Side-chain variants of a minibinder for the UPF0122 protein FXF36_11985

The target was FXF36_11985, a bacterial protein of the UPF0122 family. Its site was a long, mostly helical surface of mixed hydrophobic and polar side chains, reaching from near the N-terminus to the last residue shown.

Target sequence: MEDKIKSGYLYDFYGELLTEHQRSVYEMSINDDLSLSEIADSLSISRQAVHDMLKRCDRQLEEYEEKLHLVEKFMNVKADVLRINELTSQAPSKETLAEISQLSTSILEEL

The binder had 79 residues, with an N-terminal loop followed by two helices.

Starting sequence: SEEEENDGVLAGLTPEEREEPLRRDAEELGARIRRFAIPILEQSKRNLEKAARQGYAEEVANQIREREELIATLRARNQ

Computed backbone of the complex, before any changes:
């Protein structure tokens, strides 16, 4: 499932809004791929406490995305600029130039 | 509250007080998206400049100008 990929993007955009302690624990999960038990051993707390802390961080990051939509905007802009770059690497045609213009408008509306 | 644990900039703030820093940080974070996009758009402009030398003059020139305007707009929004 793509939950860890989504969590990585959420963390990339909103991780600075977490406390330092929250960031340290969250990075053990998403970057170091430690299990709940391994994190719990590292912090000398229960597995349930780690699970609850990570779930709270997930919810907090998701609440930021619900208000700000930065991950969604990034994904849309990324797709658009990569498609523009691909089209401009082909021989120009009326169709490719029209698509480039549509993608450019979409980028301006997102940003 | 449980989310802050009195360890971050937002500790002890009301919901309204938390939202103002989030909006400021959101504009800074949004600028990261524009900075990601700009170099890719500059490469697409260079691609079009090569294509213009191959004989698709007016339509490609218009797209080069549109790339420059898009890049300039995104840079201005980062100011």
């Amino acid at each position: 499932m793509e939950d860890k990929i989504k969590s990585g993007y959420l963390y990339d955009f909103y991780g600075e809004l977490l406390t330092e302690h929250q960031r340290s624990v969250y990075e053990m999960s998403i970057n170091d791929d430690l299990s709940l038990s391994e994190i719990a051993d590292s912090l000398s707390i229960s597995r349930q406490a780690v699970h609850d802390m990570l779930k709270r961080c997930d919810r907090q990051l998701e609440e930021y995305e619900e208000k700000l939509h930065l991950v969604e905007k990034f994904m849309n802009v990324k797709a658009d600029v990569l498609r523009i770059n691909e089209l401009t690497s082909q021989a120009p045609s009326k169709e490719t130039l029209a698509e480039i213009s549509q993608l450019s408008t979409s980028i301006l509306e997102e940003l | 509250s449980e989310e802050e644990e009195n360890d971050g900039v937002l500790a002890g703030l009301t919901p309204e007080e938390r939202e103002e820093p989030l909006r400021r940080d959101a504009e800074e974070l949004g600028a990261r998206i524009r900075r990601f996009a700009i170099p890719i758009l500059e490469q697409s402009k260079r691609n079009l400049e090569k294509a213009a030398r191959q004989g698709y003059a007016e339509e490609v020139a218009n797209q080069i100008r549109e790339r420059e305007e898009l890049i300039a707009t995104l840079r201005a929004r980062n100011q």

None of these binders was made or assayed, and all structures and binding effects are predictions. Each round mutated the running best, initially the starting design, and was compared with it.

1. Tyr56 to Phe and Leu70 to Ile, both in helix 2, gave a large predicted loss. Tyr56 had rested on target Pro92, and Leu70 against target Ser104 and Leu108. The variant could not be placed reliably, so the lost hydroxyl and the shifted branch point could not be judged separately.

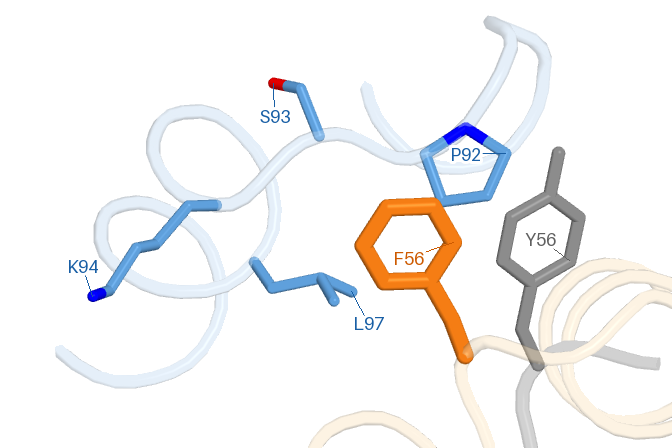
Tyr56 to Phe, with the old side chain gray, the new one orange, and target Pro92, Ser93, Lys94 and Leu97 blue. Here and below, any dashes link polar atoms that lie close in one sampled model; the text follows the consensus of the predictions, so the two can differ.

2. Glu5 to Asn, in the loop, scored far below the running best. Glu5 had made no lasting contact with the target, and the variant had no dependable binding mode, so the contacts left this result unexplained.

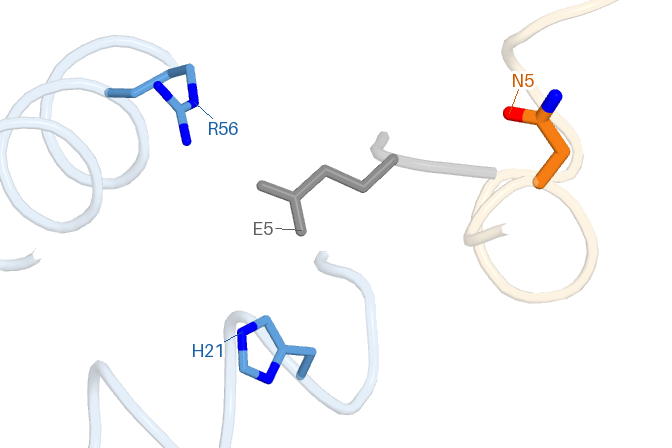
Glu5 to Asn, overlaid on the earlier pose, near target His21 and Arg56.

3. Phe36 to Asp, in helix 1, was predicted to bind much more weakly. The ring had lain against target Phe74 and Lys78. The variant's placement was uncertain, but a short carboxylate, costly to strip of water, was probably a poor substitute for that nonpolar surface.

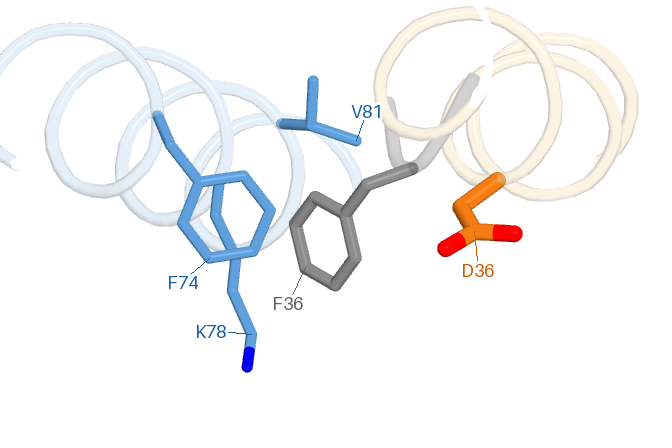
Phe36 to Asp beside target Phe74, Lys78 and Val81.

4. Glu59 to Leu, in helix 2, underperformed heavily in silico. Glu59 had only grazed target Leu97, and no trustworthy complex emerged with leucine, so the cause was unclear. The starting design remained the running best.

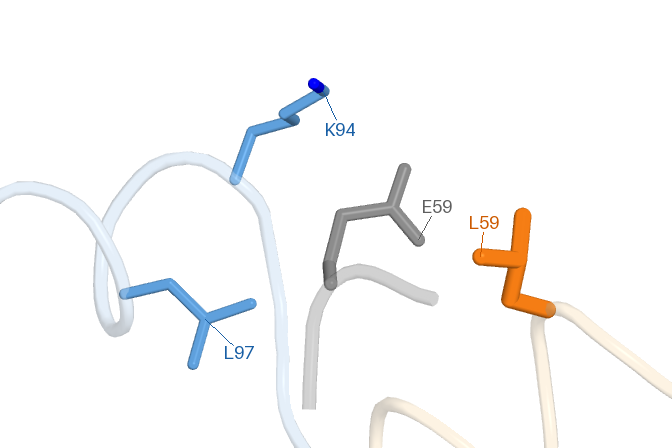
Glu59 to Leu, overlaid on the earlier pose, near target Lys94 and Leu97.

5. Leu29 to Lys, in helix 1, brought a large predicted gain and was carried forward. Lysine kept leucine's packing against target Phe13 and Leu70, adding a salt bridge to target Glu16 and a hydrogen bond to the Phe13 backbone. Its hydrocarbon stem and charged tip apparently suited a hydrophobic patch with an acidic rim. Binder Val9 also gained packing and a backbone hydrogen bond with target Leu17, although binder Asp25 now lay near the like charge of Glu16.

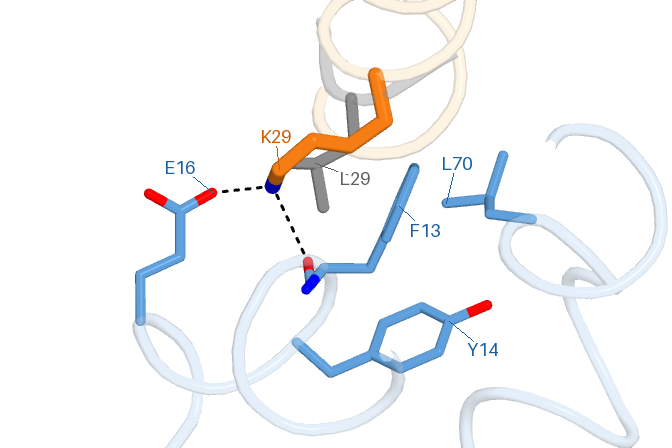
Leu29 to Lys among target Phe13, Tyr14, Glu16 and Leu70.

6. Asp25 to Tyr with Gly30 to Leu, both in helix 1, was predicted to bind more tightly, and the pair was kept. In place of an acid near target Glu16, tyrosine spread across target Phe13, Tyr14, Glu16 and Leu17 and hydrogen-bonded to the Phe13 backbone. Gly30 had scarcely reached target Leu111, whereas leucine met target Leu70. Relieved repulsion and added packing may both have helped, but neither mutation was tried alone.

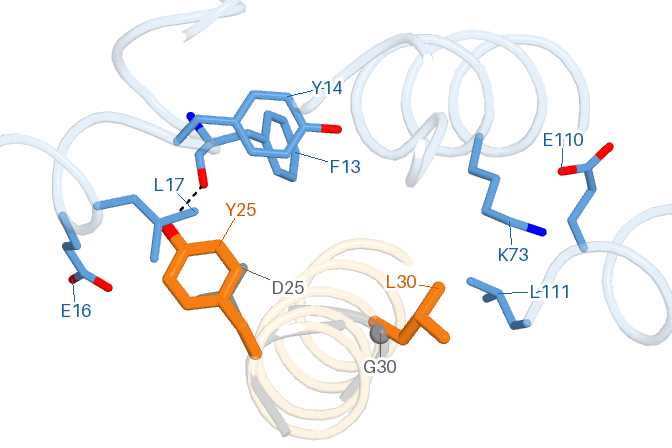
Asp25 to Tyr and Gly30 to Leu, with target residues including Phe13, Tyr14, Glu16, Leu17 and Leu111.

7. Asp7 to Leu, in the loop, scored level with the running best and was set aside. A salt bridge to target Arg56 disappeared, while the backbone hydrogen bond to target Tyr64 survived. The ion pair seemed to contribute little.

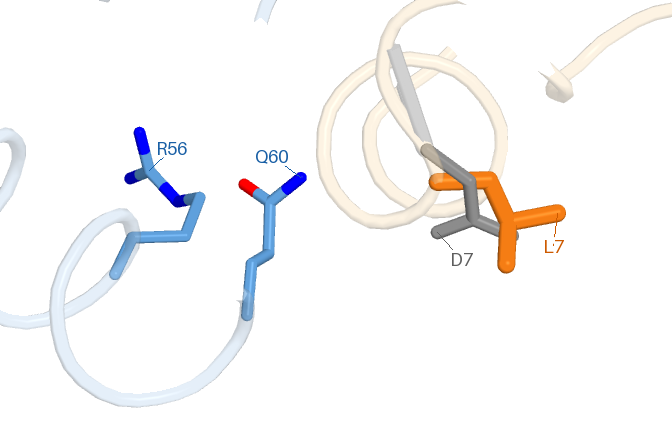
Asp7 to Leu near target Arg56 and Gln60.

8. Glu5 to Asp left predicted binding about the same and was not kept. Glutamate had brushed target Gln22, and the shorter acid formed a salt bridge with target Arg56. On a loop, such a bridge may only repay its cost in lost mobility and hydration.

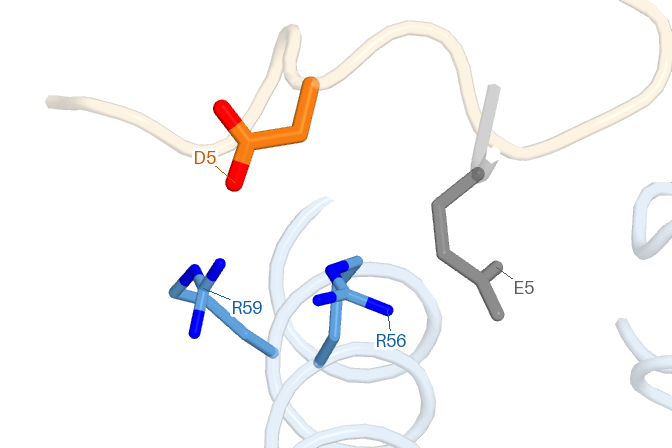
Glu5 to Asp near target Arg56 and Arg59, with the old binder overlaid on the new pose.

9. Leu10 to Phe in the loop and Leu74 to Lys in helix 2 together gave a predicted loss. Leu10 had hardly met target Tyr64, and phenylalanine packed against both it and target Leu17. Lysine, however, gave up leucine's contact with target Leu111, and binder Thr73 and Arg77 lost their contacts with target Leu108. Loosening of this helix end plausibly outweighed the new packing, though the mutations were not separated.

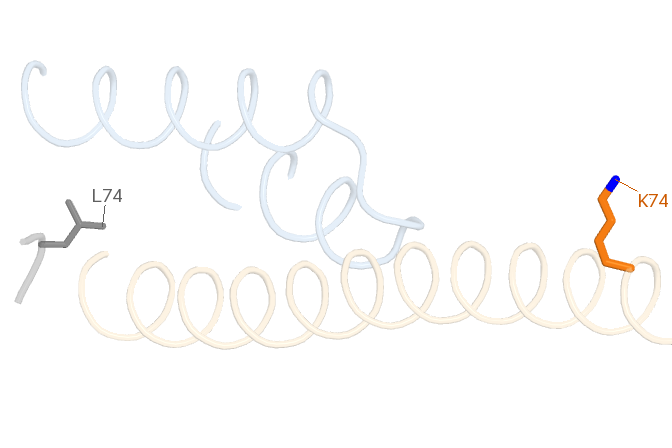
Leu74 to Lys, with the old binder overlaid on the new pose and no target residue near enough to draw.

10. Asp7 to Asn made no appreciable difference in silico and was dropped. The salt bridge to target Arg56 and the backbone bond to target Tyr64 gave way to glancing contacts, and binder Asn6 lost a backbone bond to target Gln60. This stretch of loop appeared to bear little load.

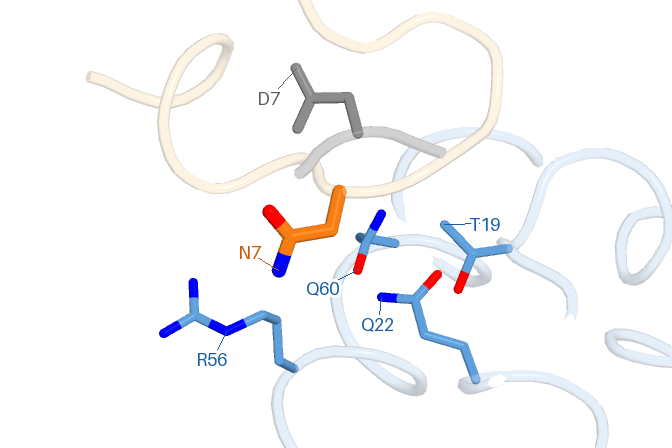
Asp7 to Asn near target Thr19, Gln22, Arg56 and Gln60.

11. Glu5 to Asn, repeated on the current running best, scored about even with it and was not adopted. A faint contact with target Gln22 became a faint one with target Arg56. The contrast with round 2 suggested that the mutations in helix 1 had made the complex less sensitive to this change.

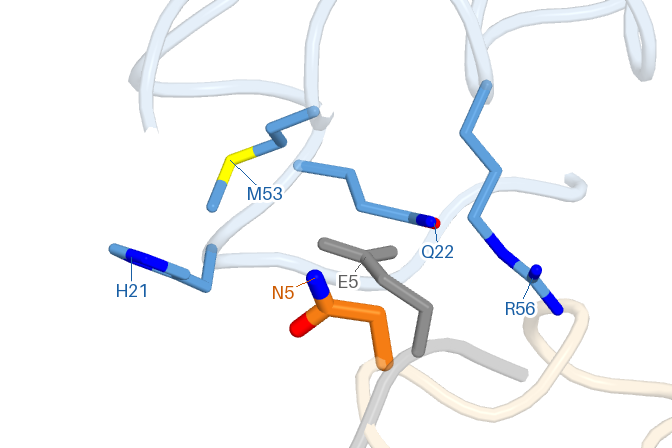
Glu5 to Asn near target His21, Gln22, Met53 and Arg56.

12. Lys29 to Arg was predicted to bind about as tightly, and lysine stayed. Arginine preserved the packing against target Phe13 and Leu70 and the bridge to target Glu16. It also bonded to the Phe13 backbone, while binder Arg32 lost its bridge to target Asp12. Either long, positive side chain seemed to serve.

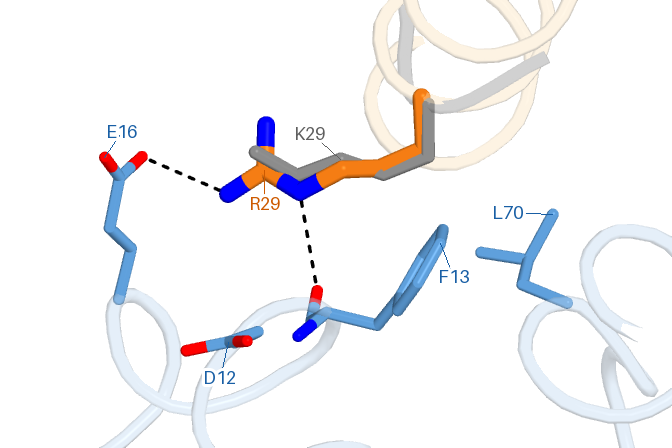
Lys29 to Arg among target Asp12, Phe13, Glu16 and Leu70.

13. Tyr25 to His matched the running best in silico without replacing it. Histidine kept the hydrogen bond to the target's Phe13 backbone and the packing against target Tyr14 and Leu17, but no longer lay against target Phe13 or Glu16. The smaller ring perhaps retained what mattered most.

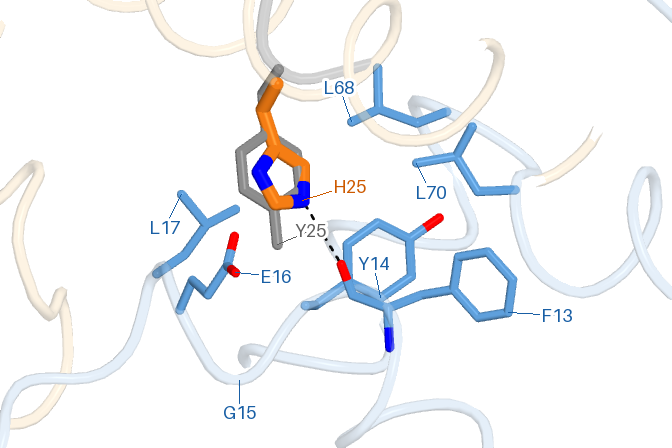
Tyr25 to His, with target residues including Phe13, Tyr14, Glu16 and Leu17.

14. Arg67 to Leu, in helix 2, outperformed the running best in silico and was carried forward. Arginine had hydrogen-bonded to target Ser104, which leucine only skimmed. Meanwhile binder Ser44 gained hydrogen bonds to the side chain and backbone of target Asn85. The benefit may have been indirect, with a smaller, uncharged residue letting the helices settle against the target.

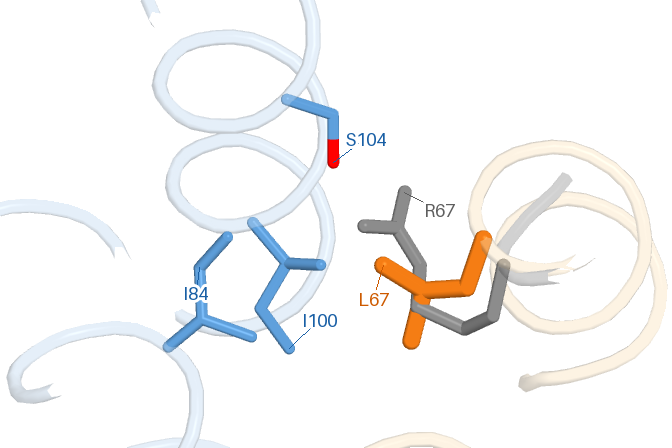
Arg67 to Leu near target Ile84, Ile100 and Ser104.

15. Arg34 to Trp, in helix 1, was predicted to bind more weakly. Both side chains leaned on target Leu111. Binder Ile40 gained contact with target Asn85, but binder Arg32 left target Phe13, binder Arg77 lost its bond to the target's Leu108 backbone, and binder Glu2 neared the like-charged target Glu63. The bulky ring may have shifted the fit.

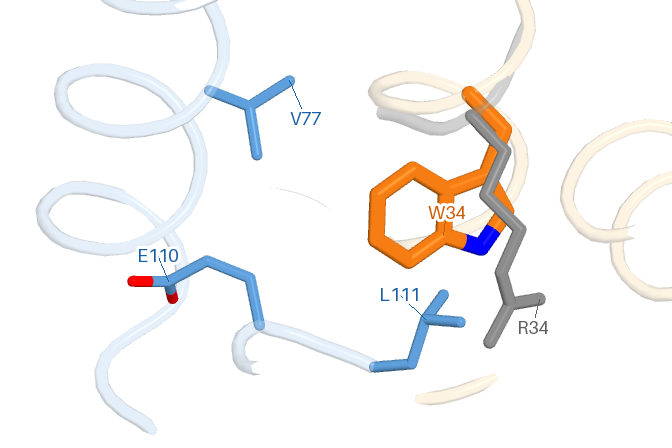
Arg34 to Trp beside target Val77, Glu110 and Leu111.

16. Asn47 to His, in helix 1, gave neither a predicted gain nor a loss and was not retained. Asparagine had hydrogen-bonded to target Asn85, Thr88 and Ser89, and histidine kept the bonds to Thr88 and Ser89. Binder Gln43 and Ile40 picked up contacts with Asn85, possibly compensating.

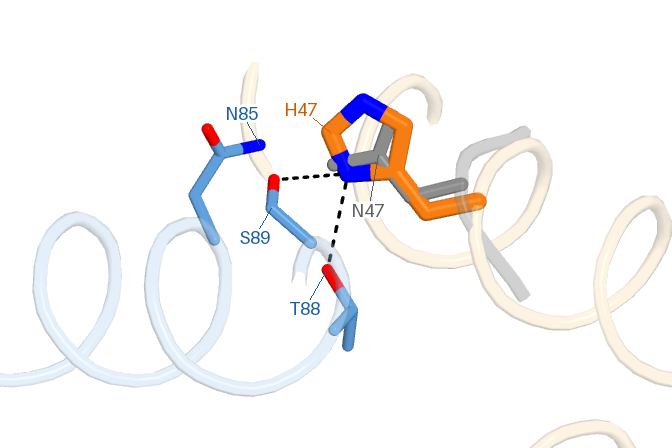
Asn47 to His beside target Asn85, Thr88 and Ser89.

17. Arg32 to Thr, in helix 1, scored on a par with the running best, so arginine stayed. It had formed a salt bridge with target Asp12 and rested on target Phe13, whereas threonine made no persistent contact. Those interactions were apparently dispensable.

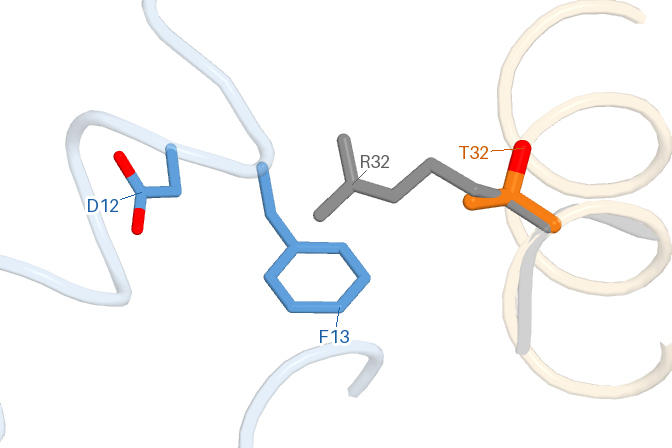
Arg32 to Thr near target Asp12 and Phe13.

The best design came from round 14 and was predicted to bind far more tightly than the start. It carried Asp25 to Tyr, Leu29 to Lys, Gly30 to Leu and Arg67 to Leu.

Final sequence: SEEEENDGVLAGLTPEEREEPLRRYAEEKLARIRRFAIPILEQSKRNLEKAARQGYAEEVANQIRELEELIATLRARNQ

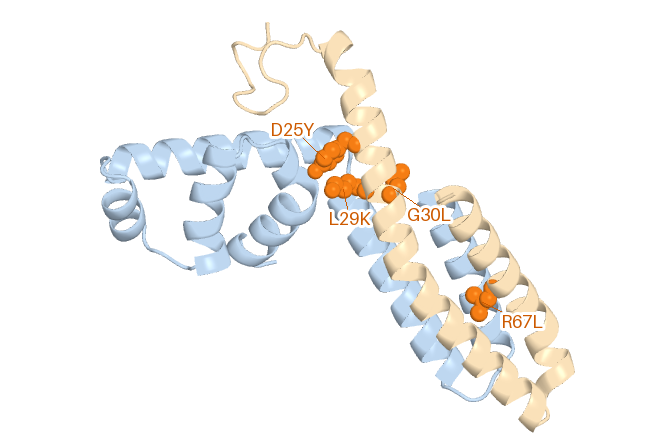
The final complex, with the target pale blue, the binder pale orange and the side chains that differ from the start as orange spheres.

Above all, the predictions favored a long, positive side chain at binder position 29, covering target Phe13 and Leu70 while pairing with target Glu16. Nearby they favored a hydrogen-bonding ring, tyrosine or histidine, at 25 together with leucine at 30. Farther along, the modelled interface rested on binder Phe36 against target Phe74, on polar side chains at binder positions 44 and 47 facing target Asn85, Thr88 and Ser89, and on helix 2 packing from target Pro92 to Leu111. Leucine was preferred to arginine at binder position 67.

The predictions argued against aspartate at binder position 36, tryptophan at 34 and, less explicably, leucine at 59, as well as the paired mutations at 56 and 70 and at 10 and 74. Salt bridges from binder positions 5, 7 and 32 made little computed difference.